# Nanobody mutations against a carboxypeptidase-like regulatory domain

A tyrosine on a β-strand, with an aspartate in the loop just before it, is the landmark of this binding site. The rest is a patch of leucines and a phenylalanine, bordered by charged side chains. The target is a carboxypeptidase-like regulatory domain-containing protein from Flavobacteriaceae, possibly just one domain of it, and the binder is a 117-residue nanobody. All structures and outcomes here are model predictions, and none comes from an experiment.

Target sequence: MRLIQISLCCFFLFLASCQDTNLVSGKIYDNQNQPLDSVKVLVNGTDIYTYSDEKGDFKINTNGLGDELLFDKSGYELKFEELNDNLSDLKILLKQKQ

Starting nanobody: QVQLQESGGGLVQPGGSLRLSCAASGSDIGIDFAGWYRQAPGKQREPVAISTSDDNTYYAEPVKGRFTISRDNAQNKVYLQMNSLKPEDTAVYYCWLFLRDDGSSSWGQGTQVTVSS

Backbone model:
């Protein structure tokens, strides 16, 4: 009885400890305010990356390894975004190359 | 794991030029992003120039018009041409590569650039 409760409590505490405060989220748009999918989002200087989905949404955990994001999609200008205290609901505008 | 070696650093007078070189070990590597970063004493490492396989470039404002990043994919080399050097360009310069196929990245060990009269 007690051993099962202790194990379950420790399991929840470890899961809560694994929740990361470096999670960044946002949405990516083009010049016409349309969502952009398949944008590579890279934590600058690392190998931590993801892609935006069909709604233009992205979510990336920096793991404390960087404070800048690169946004790259073929046909679009490279976007460099410096992270600050606001890590959720970022709005990223990518400009098409001429 | 790809290993990177920078070269071409040194002591130069203000207004001078240096060309940094970054050689990547290994065969058939696909470089997606290539970059040069620098770290001055007591400061954080900062991006200087970044190139993508898509010919996009980024240059930090203090170096725009003076520095040029280029790459030779056949030789797995990345270059930084630094012109009109200033004392504030004094730093250790690091090469960084992000590889397309496996999504890995690597840092070089750095090369010292010193701009002093």
């Amino acid at each position: 009885m007690r051993l099962i409760q202790i194990s379950l409590c420790c399991f929840f505490l470890f899961l809560a400890s694994c929740q990361d405060t470096n999670l960044v989220s946002g949405k990516i748009y083009d010049n016409q305010n349309q969502p952009l999918d398949s944008v590579k989002v890279l934590v600058n200087g690392t190998d931590i990356y993801t892609y935006s989905d069909e709604k233009g949404d992205f979510k990336i955990n920096t793991n404390g390894l960087g404070d800048e994001l690169l946004f790259d999609k073929s046909g679009y200008e490279l976007k460099f975004e410096e992270l600050n205290d606001n890590l959720s609901d970022l709005k990223i505008l990518l400009k098409q190359k001429q | 794991q790809v290993q990177l070696q920078e070269s071409g650093g040194g002591l130069v007078q203000p207004g001078g030029s240096l060309r940094l070189s970054c050689a990547a070990s290994g065969s058939d590597i696909g470089i997606d992003f290539a970059g040069w970063y620098r770290q001055a004493p007591g400061k954080q490492r900062e991006p200087v120039a970044i190139s993508t396989s898509d010919d996009n470039t980024y240059y930090a404002e203090p170096v725009k018009g003076r520095f040029t990043i280029s790459r030779d994919n056949a030789q797995n080399k990345v270059y930084l041409q630094m012109n009109s050097l200033k004392p504030e360009d004094t730093a250790v310069y690091y090469c960084w590569l992000f590889l397309r196929d496996d999504g890995s990245s690597s840092w070089g060990q750095g090369t010292q650039v010193t701009v002093s009269s």

Numbering runs sequentially along each chain, without an antibody scheme. In the starting model, the nanobody's CDR1 places D32 against target K40, and F33 across target K40, L42, L70 and D72. CDR2 covers target L78 and F80 and reaches K97. In CDR3, W96 and F98 share target L42, with F98 extending to the landmark Y49. Framework residues Y37 and W107 hydrogen-bond to target N44 and the G45 backbone, respectively.

Every mutation is in the nanobody. Each mutant is built on and compared with the working design, the best so far, which is initially the starting sequence.

## D54→L and W96→H

Swap in D54→L and W96→H and the nanobody ends up a weaker predicted binder. D54 in CDR2 lies against target S74 and hydrogen-bonds to K97 through its backbone, while W96 in CDR3 covers target L42 and G45. The mutant cannot be placed with confidence, so its contacts are unknown. A smaller, more polar histidine may cover L42 poorly, and leucine may not suit the polar rim, but the two effects cannot be separated. Neither mutation is kept.

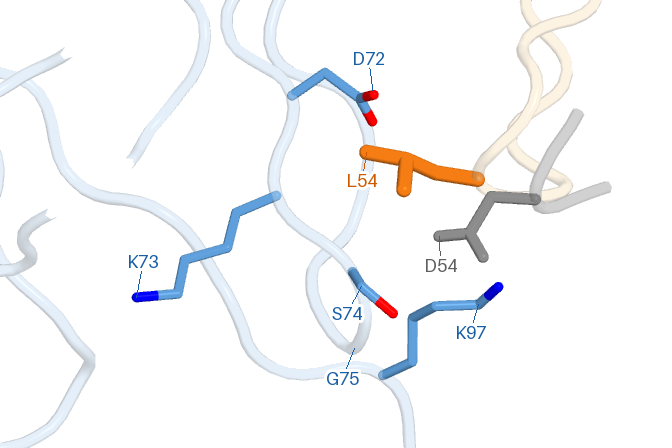
D54→L near target S74 and K97, with the mutant laid onto the earlier design's pose, the old side chain in gray, the new one in orange and target residues in blue. Each close-up shows one of several predicted models, with close polar atoms joined by dashes; the text goes by what most predictions agree on, which may be fewer bonds.

## S105→R

The S105→R mutant's predicted grip on the target is looser than before. S105 in CDR3 only grazes the target loop of G45, T46 and D47, and with arginine there the model finds no reliable binding orientation. A positive charge near D47 looks attractive, but the long side chain may not fit so close to the loop. Serine stays.

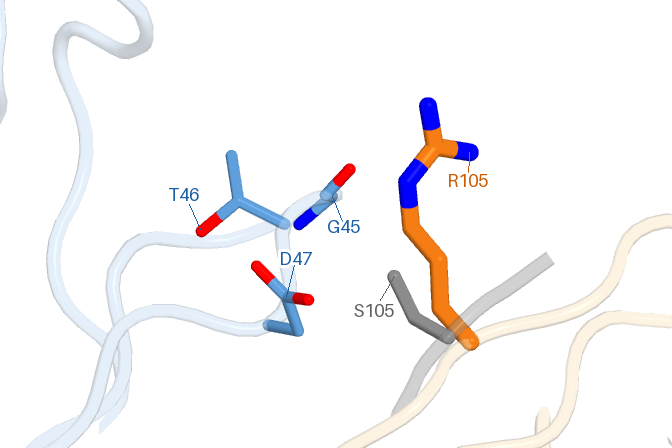
S105→R beside target G45, T46 and D47.

## S105→Y

S105→Y pushes predicted binding downward. Tyrosine retains a hydroxyl but carries it on a large ring, and the serine's light contact with the target loop gives way to an uncertain placement of the whole nanobody. Since a charged chain and a neutral ring both fare poorly, size is a plausible common cause. The mutation is dropped.

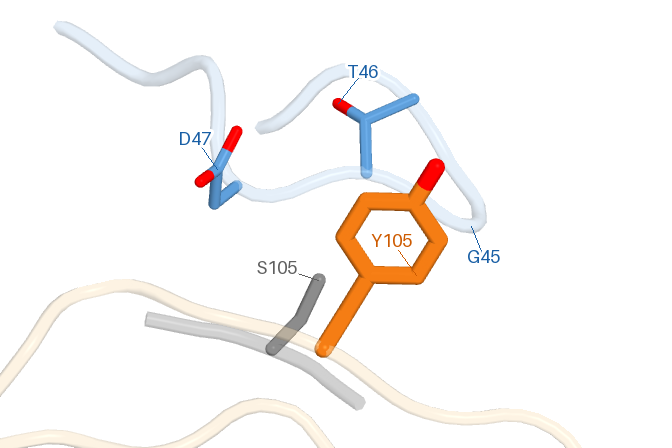
S105→Y against the target loop of G45, T46 and D47.

## S104→A and S105→V

Here S104→A and S105→V are examined together, and predicted binding is diminished. Both CDR3 serines lightly touch target D47, and the mutant has no trustworthy docked structure. The pair removes two hydroxyls beside a carboxylate and adds a branched side chain at 105. Position 105 is the likelier culprit given its history, though neither mutation is isolated. Both serines remain.

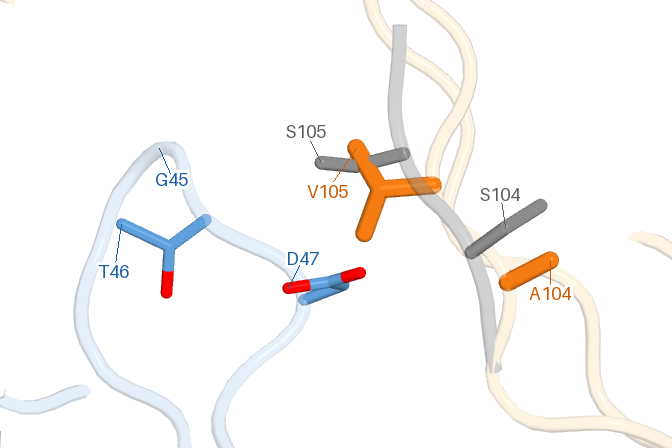
S104→A and S105→V near target G45, T46 and D47.

## G103→I and S105→Y

The bottom line on G103→I with S105→Y is poorer predicted binding. G103 in CDR3 skims target D47 and Y49, and once both residues are enlarged the model cannot settle on a complex. S105→Y does this alone, so the result shows only that isoleucine at 103 does not rescue it. The pair is discarded.

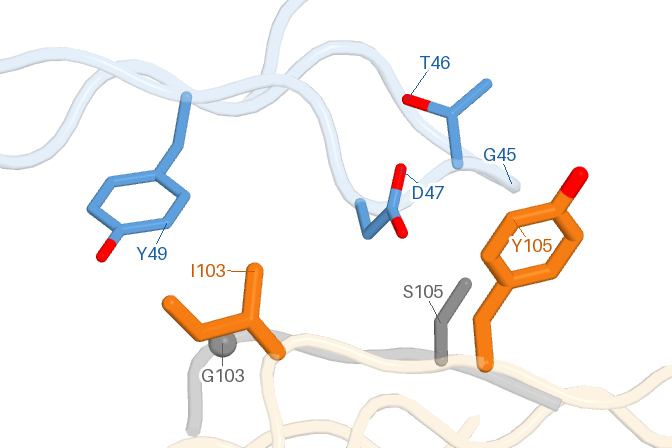
G103→I and S105→Y alongside target G45, T46, D47 and Y49.

## N56→D and S104→K

With N56→D and S104→K swapped in, the nanobody is predicted to bind much like the working design. N56 in CDR2 hydrogen-bonds to target K97 and the Y76 backbone. D56 gives up both bonds, makes one to the target L78 backbone and adds contact with E77, while still resting on L78 and K97. K104, like the serine, hardly reaches target D47. Neither new charge forms a salt bridge, and neither is carried forward.

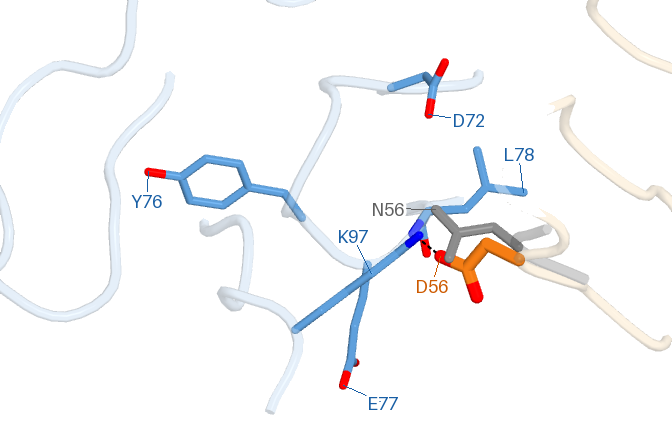
N56→D among target D72, Y76, E77, L78 and K97.

## F98→M and G103→D

The modelled grip of the F98→M, G103→D mutant is no tighter or looser than before. M98 retains the phenylalanine's contacts with target L42, D47 and Y49. D103 turns glycine's faint contact into packing and a hydrogen bond with Y49, whose hydroxyl is a natural partner for a carboxylate.

Elsewhere, nanobody N56 gains a hydrogen bond to target D72, nanobody Y58 meets target L78, and nanobody D32 is no longer close to the like charge of D72. These apparent gains bring no net benefit, perhaps because a flexible methionine is worth less than a ring. The working design is unchanged.

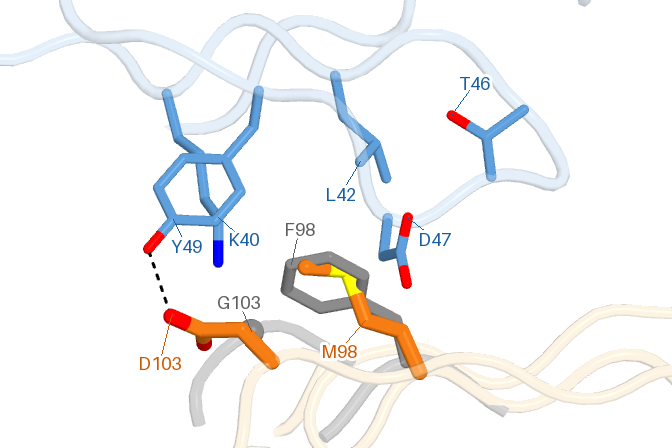
F98→M and G103→D with target K40, L42, T46, D47 and Y49.

## S104→H

S104→H moves predicted binding essentially nowhere. The histidine hydrogen-bonds to target D47, which the serine only brushes, and the neighboring S105 also bonds to D47 through both backbone and side chain. Such bonds at an exposed edge may do little more than replace bonds to water. The mutation is not adopted.

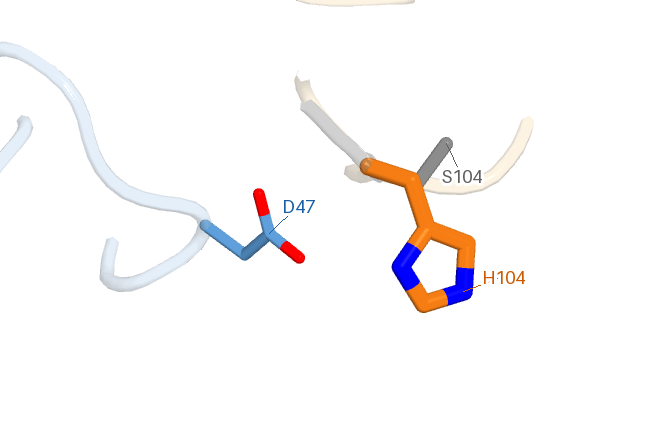
S104→H next to target D47.

## D32→E

Here D32→E is examined, and predicted binding is enhanced by it. In CDR1, both the aspartate and the glutamate form a salt bridge with target K40 while sitting near the like charge of target D72. The contacts therefore do not explain the gain, although the extra methylene may let the carboxylate meet the lysine at a better angle. E32 joins the working design.

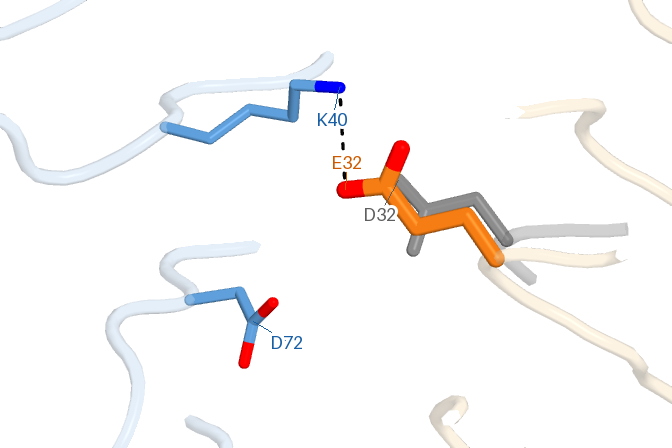
D32→E near target K40 and D72.

## Y58→V and G103→D

For Y58→V with G103→D, the bottom line is improved predicted binding. Y58 in CDR2 rests on target F80, whereas the compact valine contacts both L78 and F80. D103 again lies against target Y49 and hydrogen-bonds to it. Nanobody I50 also gains contact with target L70, and nanobody N56 bonds to the target L78 backbone.

The smaller side chain may let CDR2 settle onto the hydrophobic patch. G103→D has also appeared in a neutral pair, but with a different partner and background, so neither mutation can claim the credit. Both enter the working design.

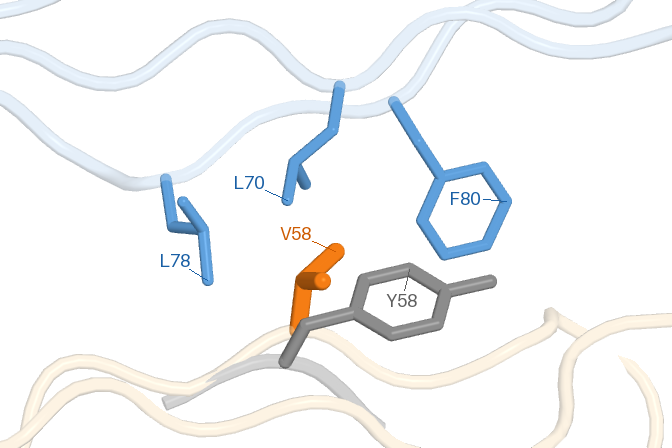
Y58→V over target L70, L78 and F80.

## E32→Y and F33→H

Swap in E32→Y and F33→H and the nanobody ends up a far weaker predicted binder. Tyrosine cannot make the salt bridge of E32 to target K40, and histidine offers less nonpolar surface than F33, which spans target K40, L42, L70 and D72. No dependable complex emerges. Either loss could be responsible, and CDR1 stays as it is.

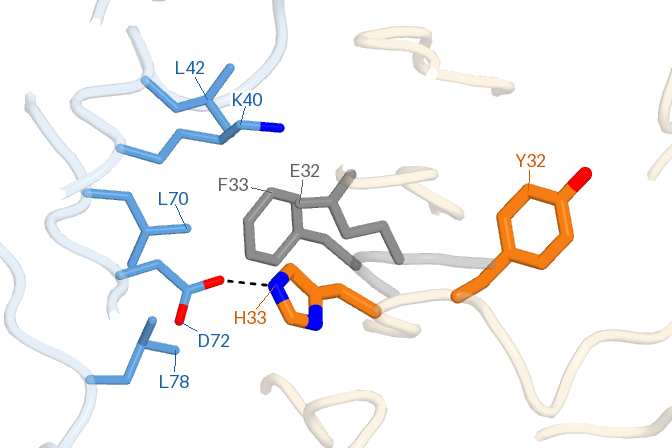
E32→Y and F33→H facing target K40, L42, L70, D72 and L78.

## D54→E

The D54→E mutant's computed grip is about the same as before. In the current working design, D54 makes only glancing contact with target K97, and the longer glutamate hydrogen-bonds to target S74. As at position 104, an added bond on the rim probably competes with solvent. Aspartate stays.

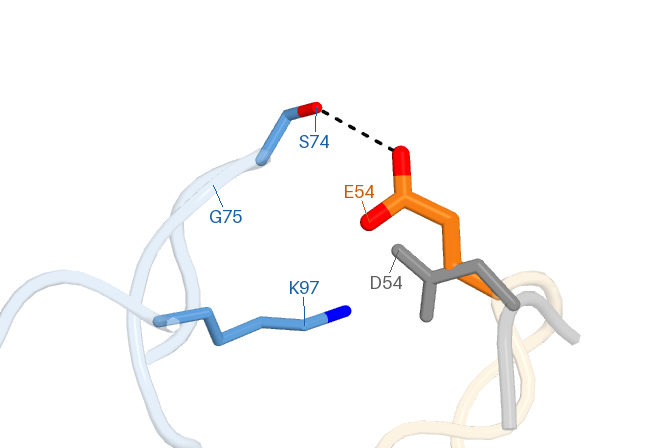
D54→E near target S74, G75 and K97.

## Y59→A and D103→L

Together, Y59→A and D103→L push predicted binding sharply downward. Y59 in CDR2 just brushes target F80, and alanine makes no lasting contact. L103 still lies against target Y49 but cannot hydrogen-bond to it. Nanobody F33 also loses target K40, and nanobody N56 loses its bond to the target L78 backbone.

The missing Y49 bond is one plausible cause. Y59 may also support the nanobody's own structure around CDR2, and this pair cannot distinguish the two explanations. Neither mutation is kept.

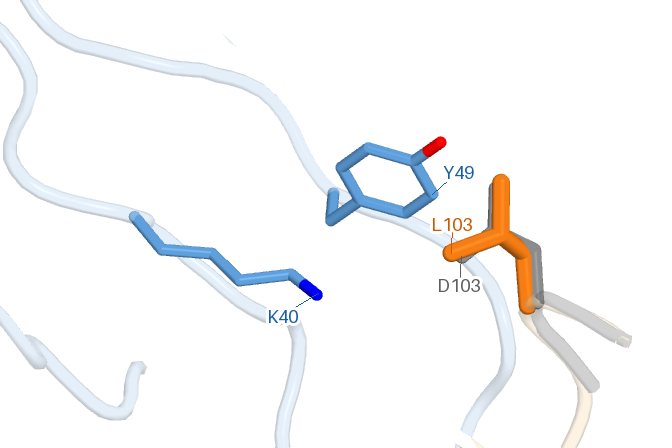
D103→L with target K40 and Y49.

## S105→L

Here S105→L is examined, and predicted binding is greatly diminished. The serine's slight contact with target G45, T46 and D47 again gives way to a complex the model cannot position reliably. Every replacement tried here is larger than serine, which suggests that a lightly touching residue can still have little room to spare. S105 is retained.

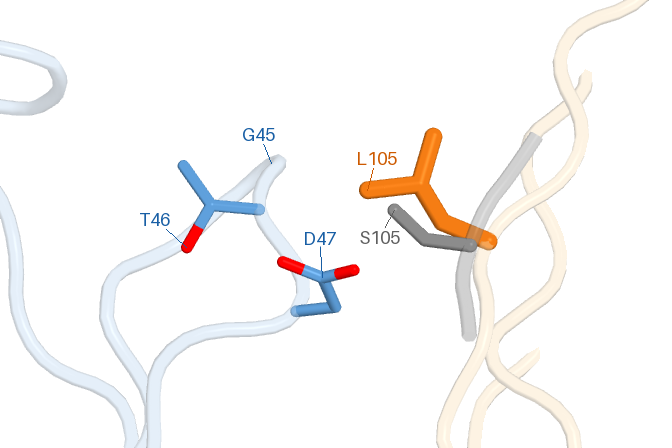
S105→L at the target loop of G45, T46 and D47.

## T52→N

The bottom line on T52→N is greatly improved predicted binding. T52 in CDR2 rests on target L78, whereas asparagine lies against target D72 and hydrogen-bonds to it. Its amide can donate to that carboxylate without adding another negative charge near nanobody E32, which plausibly accounts for the gain.

Nanobody N56 shifts too, giving up target E77 and L78, including the backbone bond, to pack against and hydrogen-bond with K97. That rearrangement may contribute. N52 joins the working design.

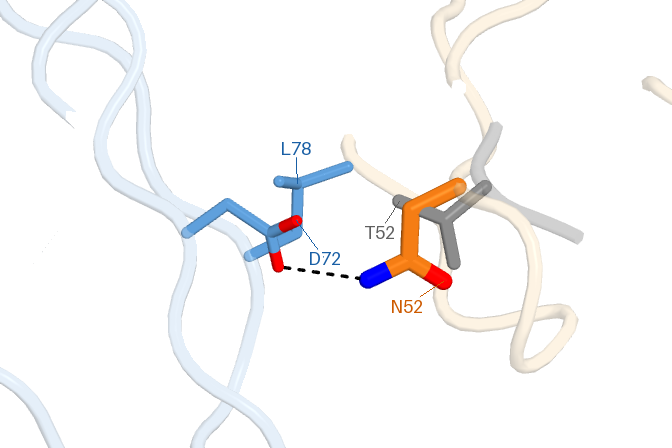
T52→N near target D72 and L78.

## S104→K

Swap in S104→K alone and the nanobody is expected to bind about as well as the working design. Lysine, like serine, only grazes target D47 and forms no salt bridge, so its flexible chain probably stays in solvent. The mutation is not kept.

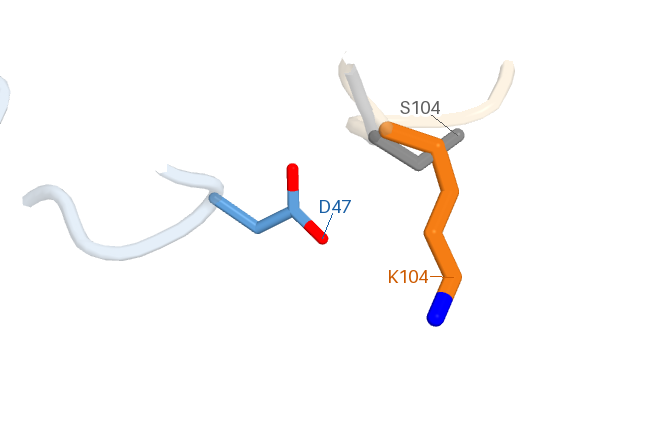
S104→K beside target D47.

## The resulting design

The best design carries D32→E, T52→N, Y58→V and G103→D. It is predicted to bind far better than the starting nanobody, and its interface is modelled with confidence.

Final nanobody: QVQLQESGGGLVQPGGSLRLSCAASGSDIGIEFAGWYRQAPGKQREPVAISNSDDNTVYAEPVKGRFTISRDNAQNKVYLQMNSLKPEDTAVYYCWLFLRDDDSSSWGQGTQVTVSS

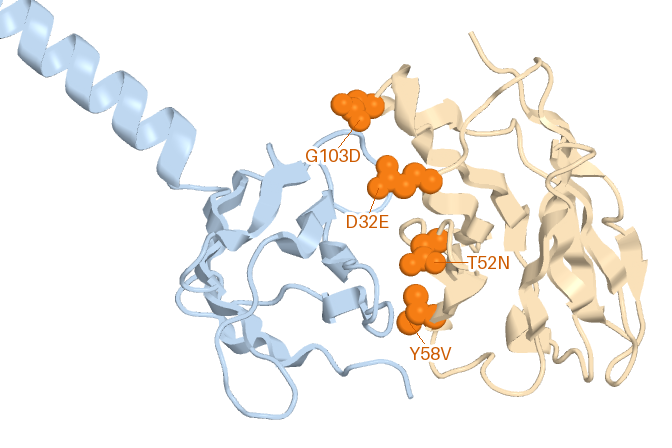
The whole final complex, with the target in pale blue, the nanobody in pale orange and the side chains that differ from the start as orange spheres.

## What this target wants from a binder

The predictions favor a hydrophobic center ringed by well-matched polar partners. Nanobody F33, W96 and F98 surround target L42, while I50 covers target L70, V58 covers L78 and F80, and framework P47 meets E68 and F80. Nonpolar side chains appear to suit these positions. Both mutants that put histidine at 33 or 96 lose predicted binding, although each carries a second mutation.

The clearest preferences, each shown by a single mutation, are asparagine at nanobody position 52, donating to target D72, and glutamate at 32, pairing with target K40. The favored design also has D103 bonded to target Y49 and N56 bonded to target K97 and the Y76 backbone. Framework Y37 and W107 hold the target's N44–G45 turn, though neither is tested by mutation.

At nanobody position 105, the predictions favor the small serine, which in the final model hydrogen-bonds to target D47. Larger side chains there are best avoided, whether charged, aromatic or aliphatic, as is removing Y59 and D103 together. Adding a charge or hydrogen bond at 104, or lengthening the acid at 54, brings no predicted benefit.